# Designing an antibody Fv against a HalOD1 domain

The target is the HalOD1 output domain-containing protein from an unclassified Haladaptatus.

Target sequence, possibly one domain of the protein: MCANRASAVALEALVQYDDLDLDEMGLRLYDLVDPEALDSLFCHQEESAPSVEFEVCDATVHVWQSDGEIRARVNDEHD

Starting Fv, heavy (H:) and light (L:) chains: VH: QVQLQQSRAELARPGASVKMSCKASGYTFTNHNIQWVKQRPGQALEWIGYIAPADGFTKNNQKFKDKATLTADKSSSTAYMQLSSLTSDDSAVYYCARDGLLSSYWGQGTTLTVSS VL: DIVLTQSPAILSVTPGDSVSLSCRASQSISLFVHWYQQRSHESPRLLITYAKRRASGIPSRFSGNGSGTDFTLNINSVETEDFGMYFCQQAYTVPETFGGGTKLEIK

In silico complex, binder last:
């Protein structure tokens, strides 16, 4: 049983990131990253801490597991 | 003021084809996928698929792979769905929708009646 | 395909009643459930995204809850404009699928 779902954590990080207007992209999460695969990867890792990154516009979403918790953050690329 | 204006009701015979349209306004057409959904009375809505107008990429429900063909015309900001080899099961209201991560805007629907 | 089962099929209430509509998924879909209202002869209107996030312009009497397989749409103090059909939709994986709907009707 997974206490936190990786896809939900990634989505909440995206939604809370004020500098990114995701509605202008017109995409579902499954067009950016496979939510079922992401959840499966993080659910079955007992000893190795998985880490995944995927691109959204100018930003990178990083999902990782630390101290038994799934975390996500959004990092802007800037020039 | 995102708006999707769909084409008028269609009456067709079994075995024919129809092509219905979904004209978009109030946003940059190529920035959003256009979804298509089928609604028959008394049955659940069925997702047909989407088209990405920027490059014509489509993702289709396998159930509709040989039934529905999705296209888009960037110059007129219009998405199209063609239904082929019509049967009475194709009688339904068809919606187009512009989806985003957090939003969904729907057209008014096009009623198709297939009658022998 | 992920099956969404909505219950009850019909819910008869008087204005002012509070109601809960259920949507159950055949497998975990995380929080990837959206709720729509469809009034008679209208297109669907998005109410709730991602299980609990109200769409823009939706009154606070609408709320959503749930994660995994069991999801609920709540309507506090039903108003006369709220009667109609309510659908859940999953957008976790392709093909997207919808529940069969709950008809909210006046008692």
């Amino acid at each position: 049983m997974c206490a936190n779902r990786a896809s939900a954590v990634a989505l909440e990080a995206l939604v809370q990131y004020d500098d990114l207007d995701l509605d202008e992209m017109g995409l579902r999460l499954y067009d950016l990253v496979d939510p079922e695969a992401l959840d499966s990867l993080f659910c079955h890792q007992e000893e190795s801490a998985p880490s995944v990154e995927f691109e959204v516009c100018d930003a990178t979403v990083h999902v990782w597991q630390s101290d038994g918790e799934i975390r996500a953050r959004v990092n802007d690329e800037h020039d | 003021q995102v708006q999707l204006q769909q084409s008028r009701a269609e009456l067709a015979r079994p075995g024919a084809s129809v092509k219905m349209s979904c004209k978009a306004s109030g946003y940059t057409f190529t920035n959003h996928n256009i979804q298509w959904v089928k609604q028959r009375p008394g049955q659940a809505l069925e997702w047909i698929g989407y088209i990405a107008p920027a490059d014509g990429f489509t993702k289709n429900n396998q159930k509709f792979k040989d039934k529905a063909t999705l296209t888009a015309d960037k110059s007129s900001s219009t998405a199209y769905m063609q239904l082929s080899s019509l049967t009475s099961d194709d009688s339904a209201v068809y919606y187009c929708a512009r989806d985003g991560l957090l939003s969904s805007y729907w057209g008014q629907g096009t009623t198709l009646t297939v009658s022998s | 395909d992920i099956v969404l089962t909505q219950s009850p099929a019909i819910l008869s209430v008087t204005p002012g009643d509070s109601v809960s509509l259920s949507c159950r998924a055949s497998q975990s879909i995380s929080l990837f459930v959206h709720w729509y209202q469809q009034r008679s002869h209208e297109s669907p209107r998005l109410l709730i995204t991602y299980a609990k996030r109200r769409a823009s312009g939706i009154p606070s009497r609408f709320s959503g809850n749930g994660s995994g397989t069991d999801f609920t749409l709540n309507i506090n103090s039903v108003e006369t404009e709220d009667f109609g059909m309510y659908f859940c939709q999953q957008a976790y994986t392709v093909p997207e699928t919808f529940g069969g709907g709950t008809k909210l009707e006046i008692k």

Every structure and effect described here comes from computational prediction rather than measurement.

## Step 1. H:K59→Y/L:S28→V/L:L31→M

What H:K59→Y/L:S28→V/L:L31→M does, in essence, is leave predicted binding as it was. (Each chain is numbered sequentially, and residues without a prefix belong to the target.)

In CDR-L1, L:V28 meets N4 through side-chain contact and a backbone hydrogen bond, where serine had no steady partner. L:M31 keeps the contact with A8 and also reaches L11. In CDR-H2, H:Y59 gives up the lysine's faint contact with D31. The added contacts bring no net advantage, and the starting design remains the parent sequence.

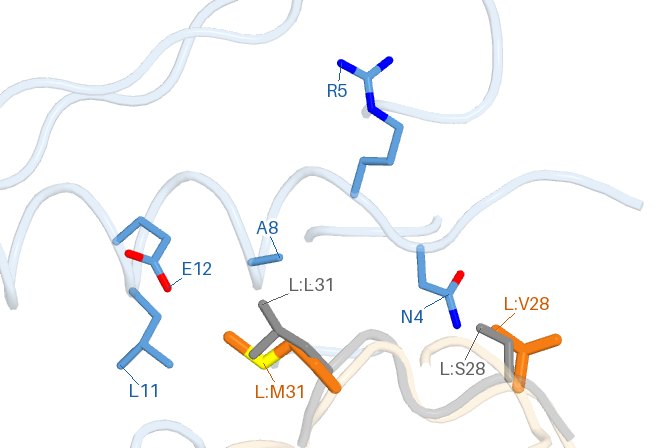
L:L31→M and L:S28→V beside N4, A8 and L11, with old side chains in gray, new ones in orange and target residues in blue. Dashes in these pictures mark polar contacts in a single prediction; only those that persist from model to model count as bonds in the text.

## Step 2. H:H32→F

In the presence of H:H32→F, predicted binding appears enhanced. The histidine in CDR-H1 hydrogen-bonds to the backbone of D23 and rests against G26. Phenylalanine gives up that bond but lies along E24, M25 and G26, while H:L102 gains contact with L22. This target loop seems to favor a broad nonpolar face over the polar ring. The mutation enters the parent sequence.

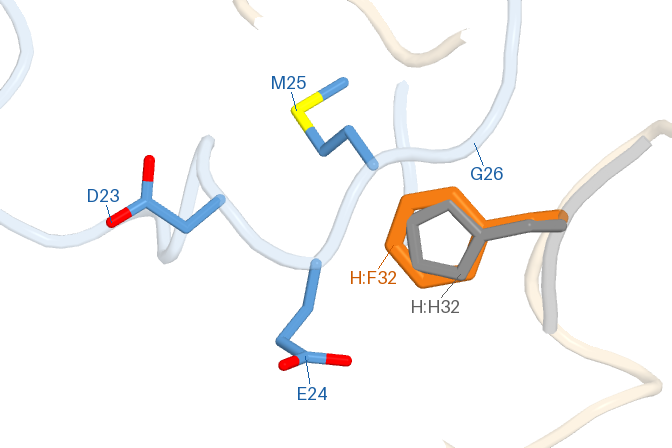
H:H32→F beside the target loop from D23 to G26.

## Step 3. H:L101→F

The modelled effect of H:L101→F on target engagement is an improvement over the parent sequence. In the parent, this CDR-H3 leucine touches M25 and forms backbone hydrogen bonds with M25 and L27. Phenylalanine keeps the bond to M25 and nestles among L11, L22, M25 and L29.

The larger ring probably fills this hydrophobic pocket more completely, outweighing the loss of the L27 bond and of the contact between L:F32 and L11. The mutation is carried forward.

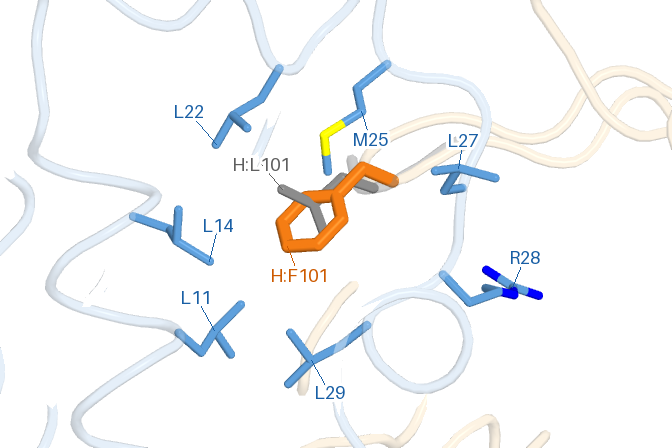
H:L101→F among L11, L22, M25, L29 and neighboring target residues.

## Step 4. H:L102→F/L:S28→R/L:T93→I

For H:L102→F/L:S28→R/L:T93→I, the prediction is weaker binding than the parent's. H:F102 adds V15 to the leucine's contact with L22, and L:I93 in CDR-L3 settles more firmly against E36. However, L:R28 loses the hydrogen bond that serine makes to N4 in this parent and only grazes the target's N-terminus. H:F101 also loses L29.

A bulkier neighbor may unsettle H:F101, but the three mutations cannot be judged separately. None is retained.

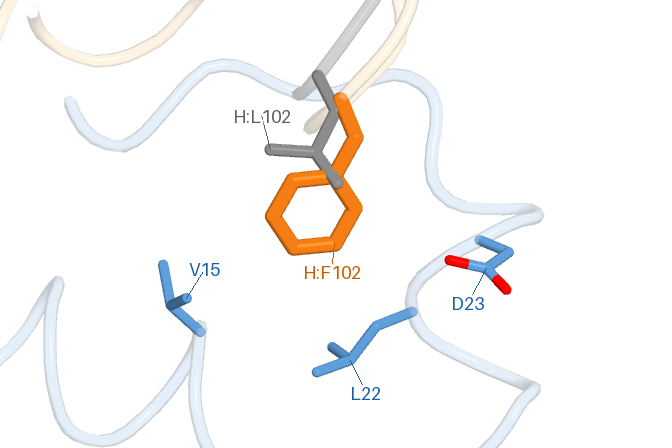
H:L102→F beside V15, L22 and D23.

## Step 5. H:F32→H/H:F101→L/L:V94→P

The net effect of H:F32→H/H:F101→L/L:V94→P is to reduce predicted binding. The restored H:H32 still lies along E24 to G26 and bonds to the E24 backbone, but H:L101 merely brushes the hydrophobic pocket, and H:L102 loses L22. In CDR-L3, L:P94 contacts Y30 just as valine does.

Undoing two favorable mutations plausibly explains the decline, so little can be concluded about the proline. The parent sequence stands.

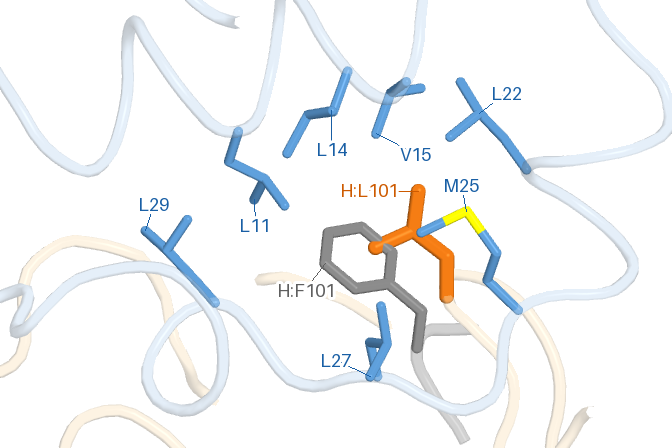
H:F101→L among L11, L14, L22, M25 and L27.

## Step 6. L:S30→Q

With L:S30→Q present, predicted binding appears essentially unaffected. The CDR-L1 serine hydrogen-bonds to S7 and the backbone of N4. The longer glutamine keeps the N4 bond but exchanges S7 for D39. Trading one polar partner for another seems to be an even bargain, and the parent keeps its serine.

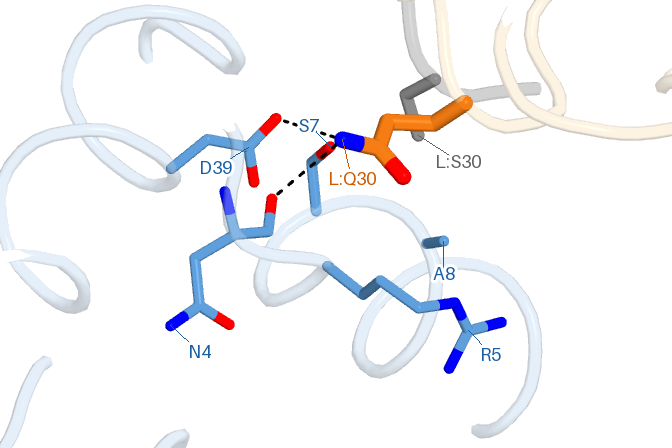
L:S30→Q near N4, S7 and D39.

## Step 7. L:L31→Y

Target engagement with L:L31→Y is computed to fall below that of the parent sequence. Leucine lies against A8 and L11 on a target helix, whereas tyrosine keeps only A8. Across the interface, H:N33 loses its backbone hydrogen bond to G26, although H:F101 gains contact with R28.

A rigid ring may suit this helix surface less well than a flexible aliphatic chain, such as leucine or the methionine of step 1. The mutation is dropped.

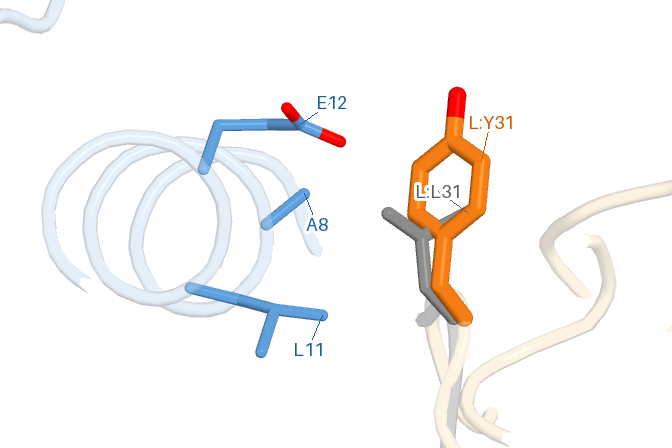
L:L31→Y facing A8, L11 and E12.

## Step 8. L:S30→Q/L:F32→L/L:V94→P

For L:S30→Q/L:F32→L/L:V94→P, the prediction is improved binding relative to the parent. L:Q30 keeps the bond to the N4 backbone and now lies against R5, A8 and D39. In the same loop, L:L32 retains the phenylalanine's contact with L29 and exchanges S7 for P35. L:P94 stays on Y30, which H:K59 now also reaches.

The glutamine alone made no difference in step 6, so the gain presumably needs the leucine, the proline or some combination. One possibility is that the smaller L:L32 lets CDR-L1 seat differently. All three mutations join the parent sequence.

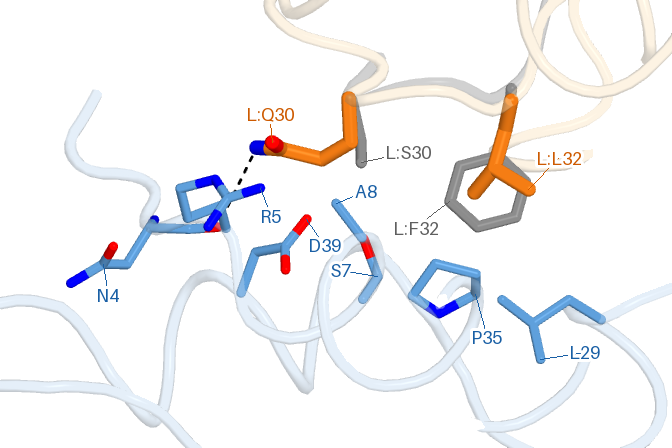
L:S30→Q and L:F32→L with N4, R5, S7, A8, L29, P35 and D39.

## Step 9. L:L31→F

What L:L31→F does is lower predicted binding. Phenylalanine touches A8, L11 and E12, just as leucine does in this parent. Nearby, L:L32 exchanges P35 for L11, and L:Q30 gains a hydrogen bond to D39.

These contacts do not clearly explain the decline. Together with step 7, however, the result suggests that an aromatic ring is unwelcome here, with or without a hydroxyl. Leucine stays.

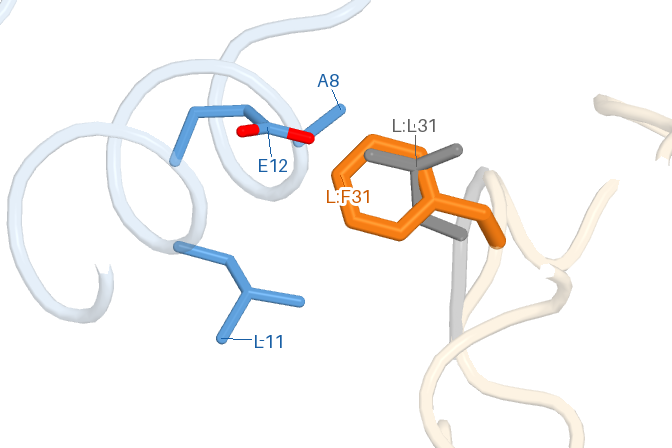
L:L31→F facing A8, L11 and E12.

## Step 10. H:N31→I/H:Y50→D/L:Y50→S

In the presence of H:N31→I/H:Y50→D/L:Y50→S, modelled binding appears diminished. H:Y50 in CDR-H2 lies against Y30 and D31 and hydrogen-bonds to the latter, while the short aspartate scarcely reaches Y30. In CDR-L2, L:S50 keeps only a trace of the tyrosine's contact with L11. H:I31 in CDR-H1 is as peripheral as the asparagine it replaces.

Removing two aromatic surfaces probably costs more than a new salt bridge between H:K59 and D31 returns, though neither loss is isolated. The parent is unchanged.

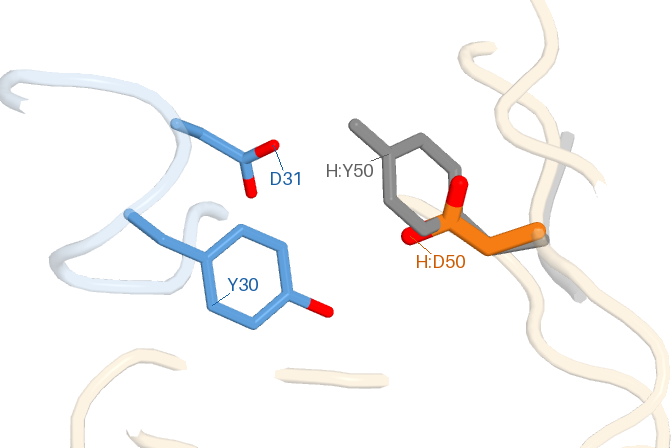
H:Y50→D beside Y30 and D31.

## Step 11. H:L102→H

The predicted effect of H:L102→H on target engagement is a large reduction. Histidine touches V15 and D23 as well as the leucine's partner, L22. Meanwhile, H:F101 loses L29, L:L31 loses L11, and the backbone bond between H:N33 and G26 disappears.

As with phenylalanine in step 4, a ring here reaches more of the target while its neighbor loses a pocket contact. Histidine's polarity may add a further cost beside V15 and L22. The parent keeps leucine.

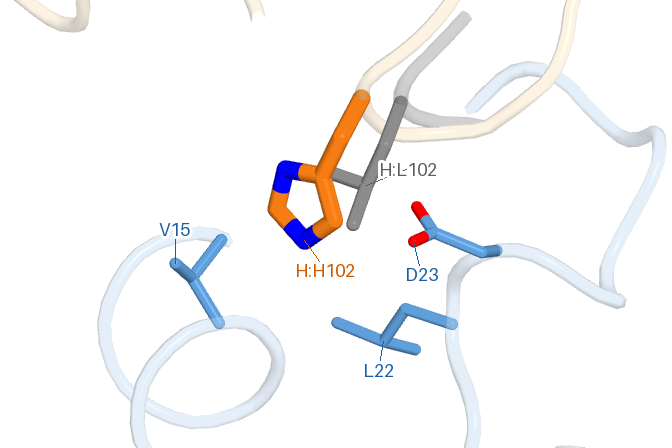
H:L102→H beside V15, L22 and D23.

## Step 12. H:L102→N/L:L32→I/L:E96→Q

For H:L102→N/L:L32→I/L:E96→Q, predicted binding is far weaker than the parent's. The complex cannot be modelled reliably, so only the old contacts offer clues.

Asparagine replaces the nonpolar partner of L22, and isoleucine changes the shape that meets L29 and P35. In CDR-L3, L:E96 forms a salt bridge with R28 and a hydrogen bond to Y30, and neutral glutamine cannot keep the salt bridge. Any of these changes could contribute, and all are discarded.

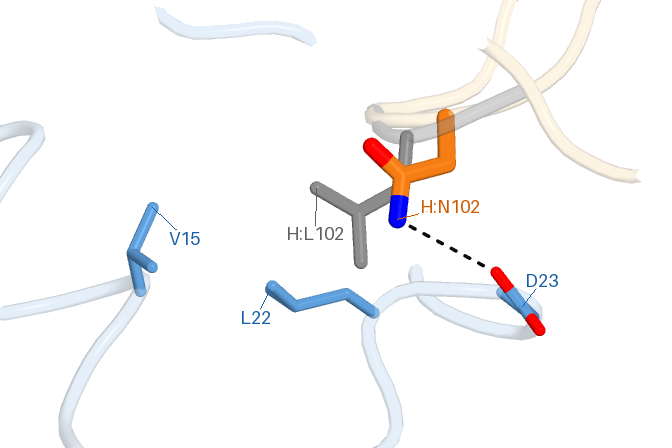
H:L102→N with V15, L22 and D23.

## Step 13. H:N33→D/H:F101→Y/L:R53→L

What H:N33→D/H:F101→Y/L:R53→L does is sharply reduce predicted binding. Again, no dependable bound arrangement emerges.

Tyrosine would bring a hydroxyl to the hydrophobic pocket held by H:F101. Aspartate would place a negative charge near an already acidic surface, where H:N33 bonds to the G26 backbone. L:R53 in CDR-L2 only skims V15, although its charge may suit this target. These explanations remain conjectures, and the parent sequence stands.

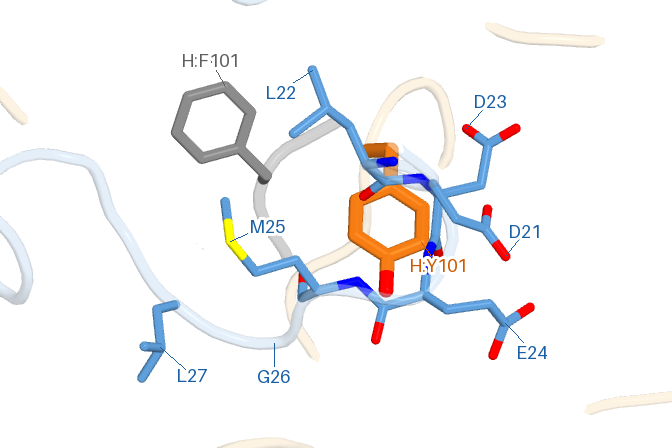
H:F101→Y, with the variant laid onto the earlier design's pose, beside target residues D21 to L27.

## Step 14. L:Q27→H

With L:Q27→H present, predicted binding appears about the same. The CDR-L1 glutamine hydrogen-bonds to E36, whereas histidine finds no lasting partner. The bond evidently contributes little, perhaps because water can readily replace it. With no gain, the parent keeps glutamine.

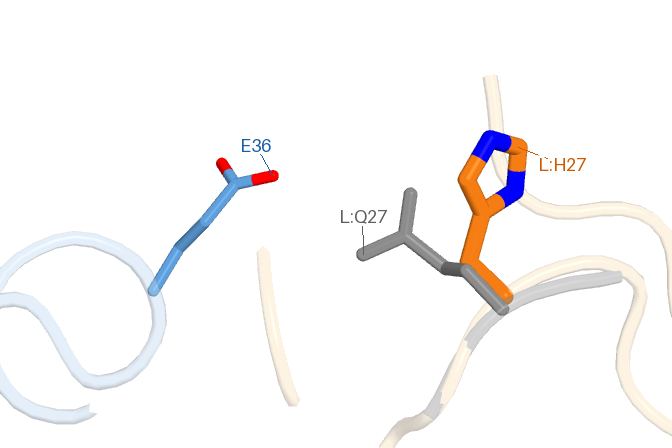
L:Q27→H near E36.

## Step 15. L:A91→Q

Modelled target engagement with L:A91→Q is reduced relative to the parent. The CDR-L3 alanine sits against R28. Glutamine adds a hydrogen bond to R28 and contact with Y30, and H:F101 reaches L14 and L27. However, H:Y50 no longer nestles against Y30 and D31, and H:N33 loses its bond to G26.

The longer side chain seems to win its contacts by displacing those of the heavy chain. Alanine is retained.

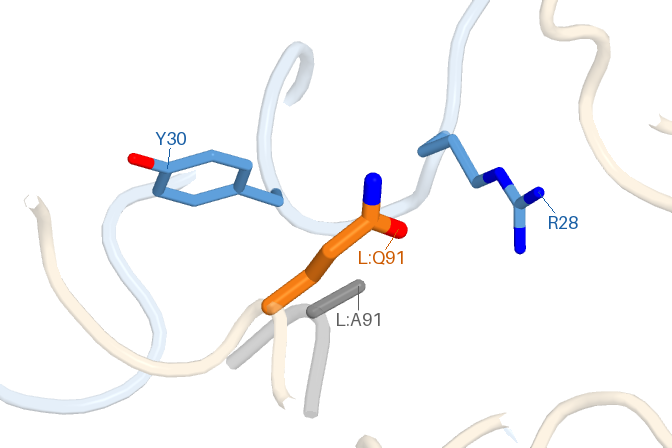
L:A91→Q beside R28 and Y30.

## Step 16. H:Y50→W

For H:Y50→W, the prediction is much weaker binding than the parent's. Tryptophan loses the tyrosine's hydrogen bond to D31 and its contact with Y30, making only glancing contact with R28 and D31. H:K59 also loses Y30, and the bond between H:N33 and G26 breaks.

Since both tryptophan and the aspartate of step 10 engage poorly, this site probably needs tyrosine's particular reach and hydroxyl. The mutation is not kept.

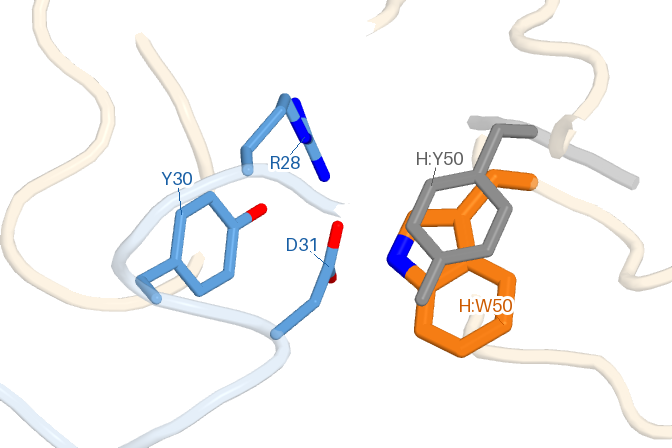
H:Y50→W beside R28, Y30 and D31.

## What the target favors

The best design is the parent sequence from step 8, carrying H:H32→F/H:L101→F/L:S30→Q/L:F32→L/L:V94→P. Its interface is modelled with confidence, and its predicted binding is far better than that of the starting Fv.

Final sequence: VH: QVQLQQSRAELARPGASVKMSCKASGYTFTNFNIQWVKQRPGQALEWIGYIAPADGFTKNNQKFKDKATLTADKSSSTAYMQLSSLTSDDSAVYYCARDGFLSSYWGQGTTLTVSS VL: DIVLTQSPAILSVTPGDSVSLSCRASQSIQLLVHWYQQRSHESPRLLITYAKRRASGIPSRFSGNGSGTDFTLNINSVETEDFGMYFCQQAYTPPETFGGGTKLEIK

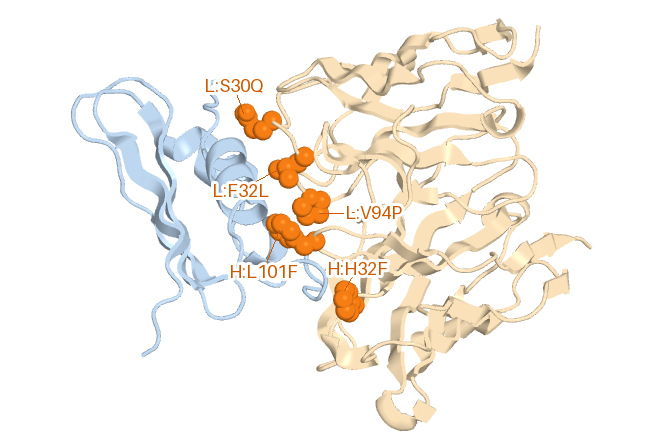
The final complex, with the target in pale blue, the binder in pale orange and side chains that differ from the start as orange spheres.

The predictions favor phenylalanine at H:101, in the pocket formed by L11, L22, M25 and L29, and at H:32, along the loop from E24 to G26. They favor leucine at H:102 and L:31, tyrosine at H:50 against Y30 and D31, and a small residue at L:91. L:Q30, L:L32 and L:P94 are supported as a set. The salt bridges from H:D99 and L:E96 to R28 and the contact of L:Y92 with P35, E36 and D39 are present in both the starting and final designs, though their individual value is untested.

The predictions argue against rings at L:31 and H:102, polar residues at H:102, and extra bulk at H:50 or L:91. Several unfavorable variants gain local contacts while losing the bond between H:N33 and G26 or the reach of H:F101 to L29. The favored side chain is one that fits its own site and leaves these contacts in place.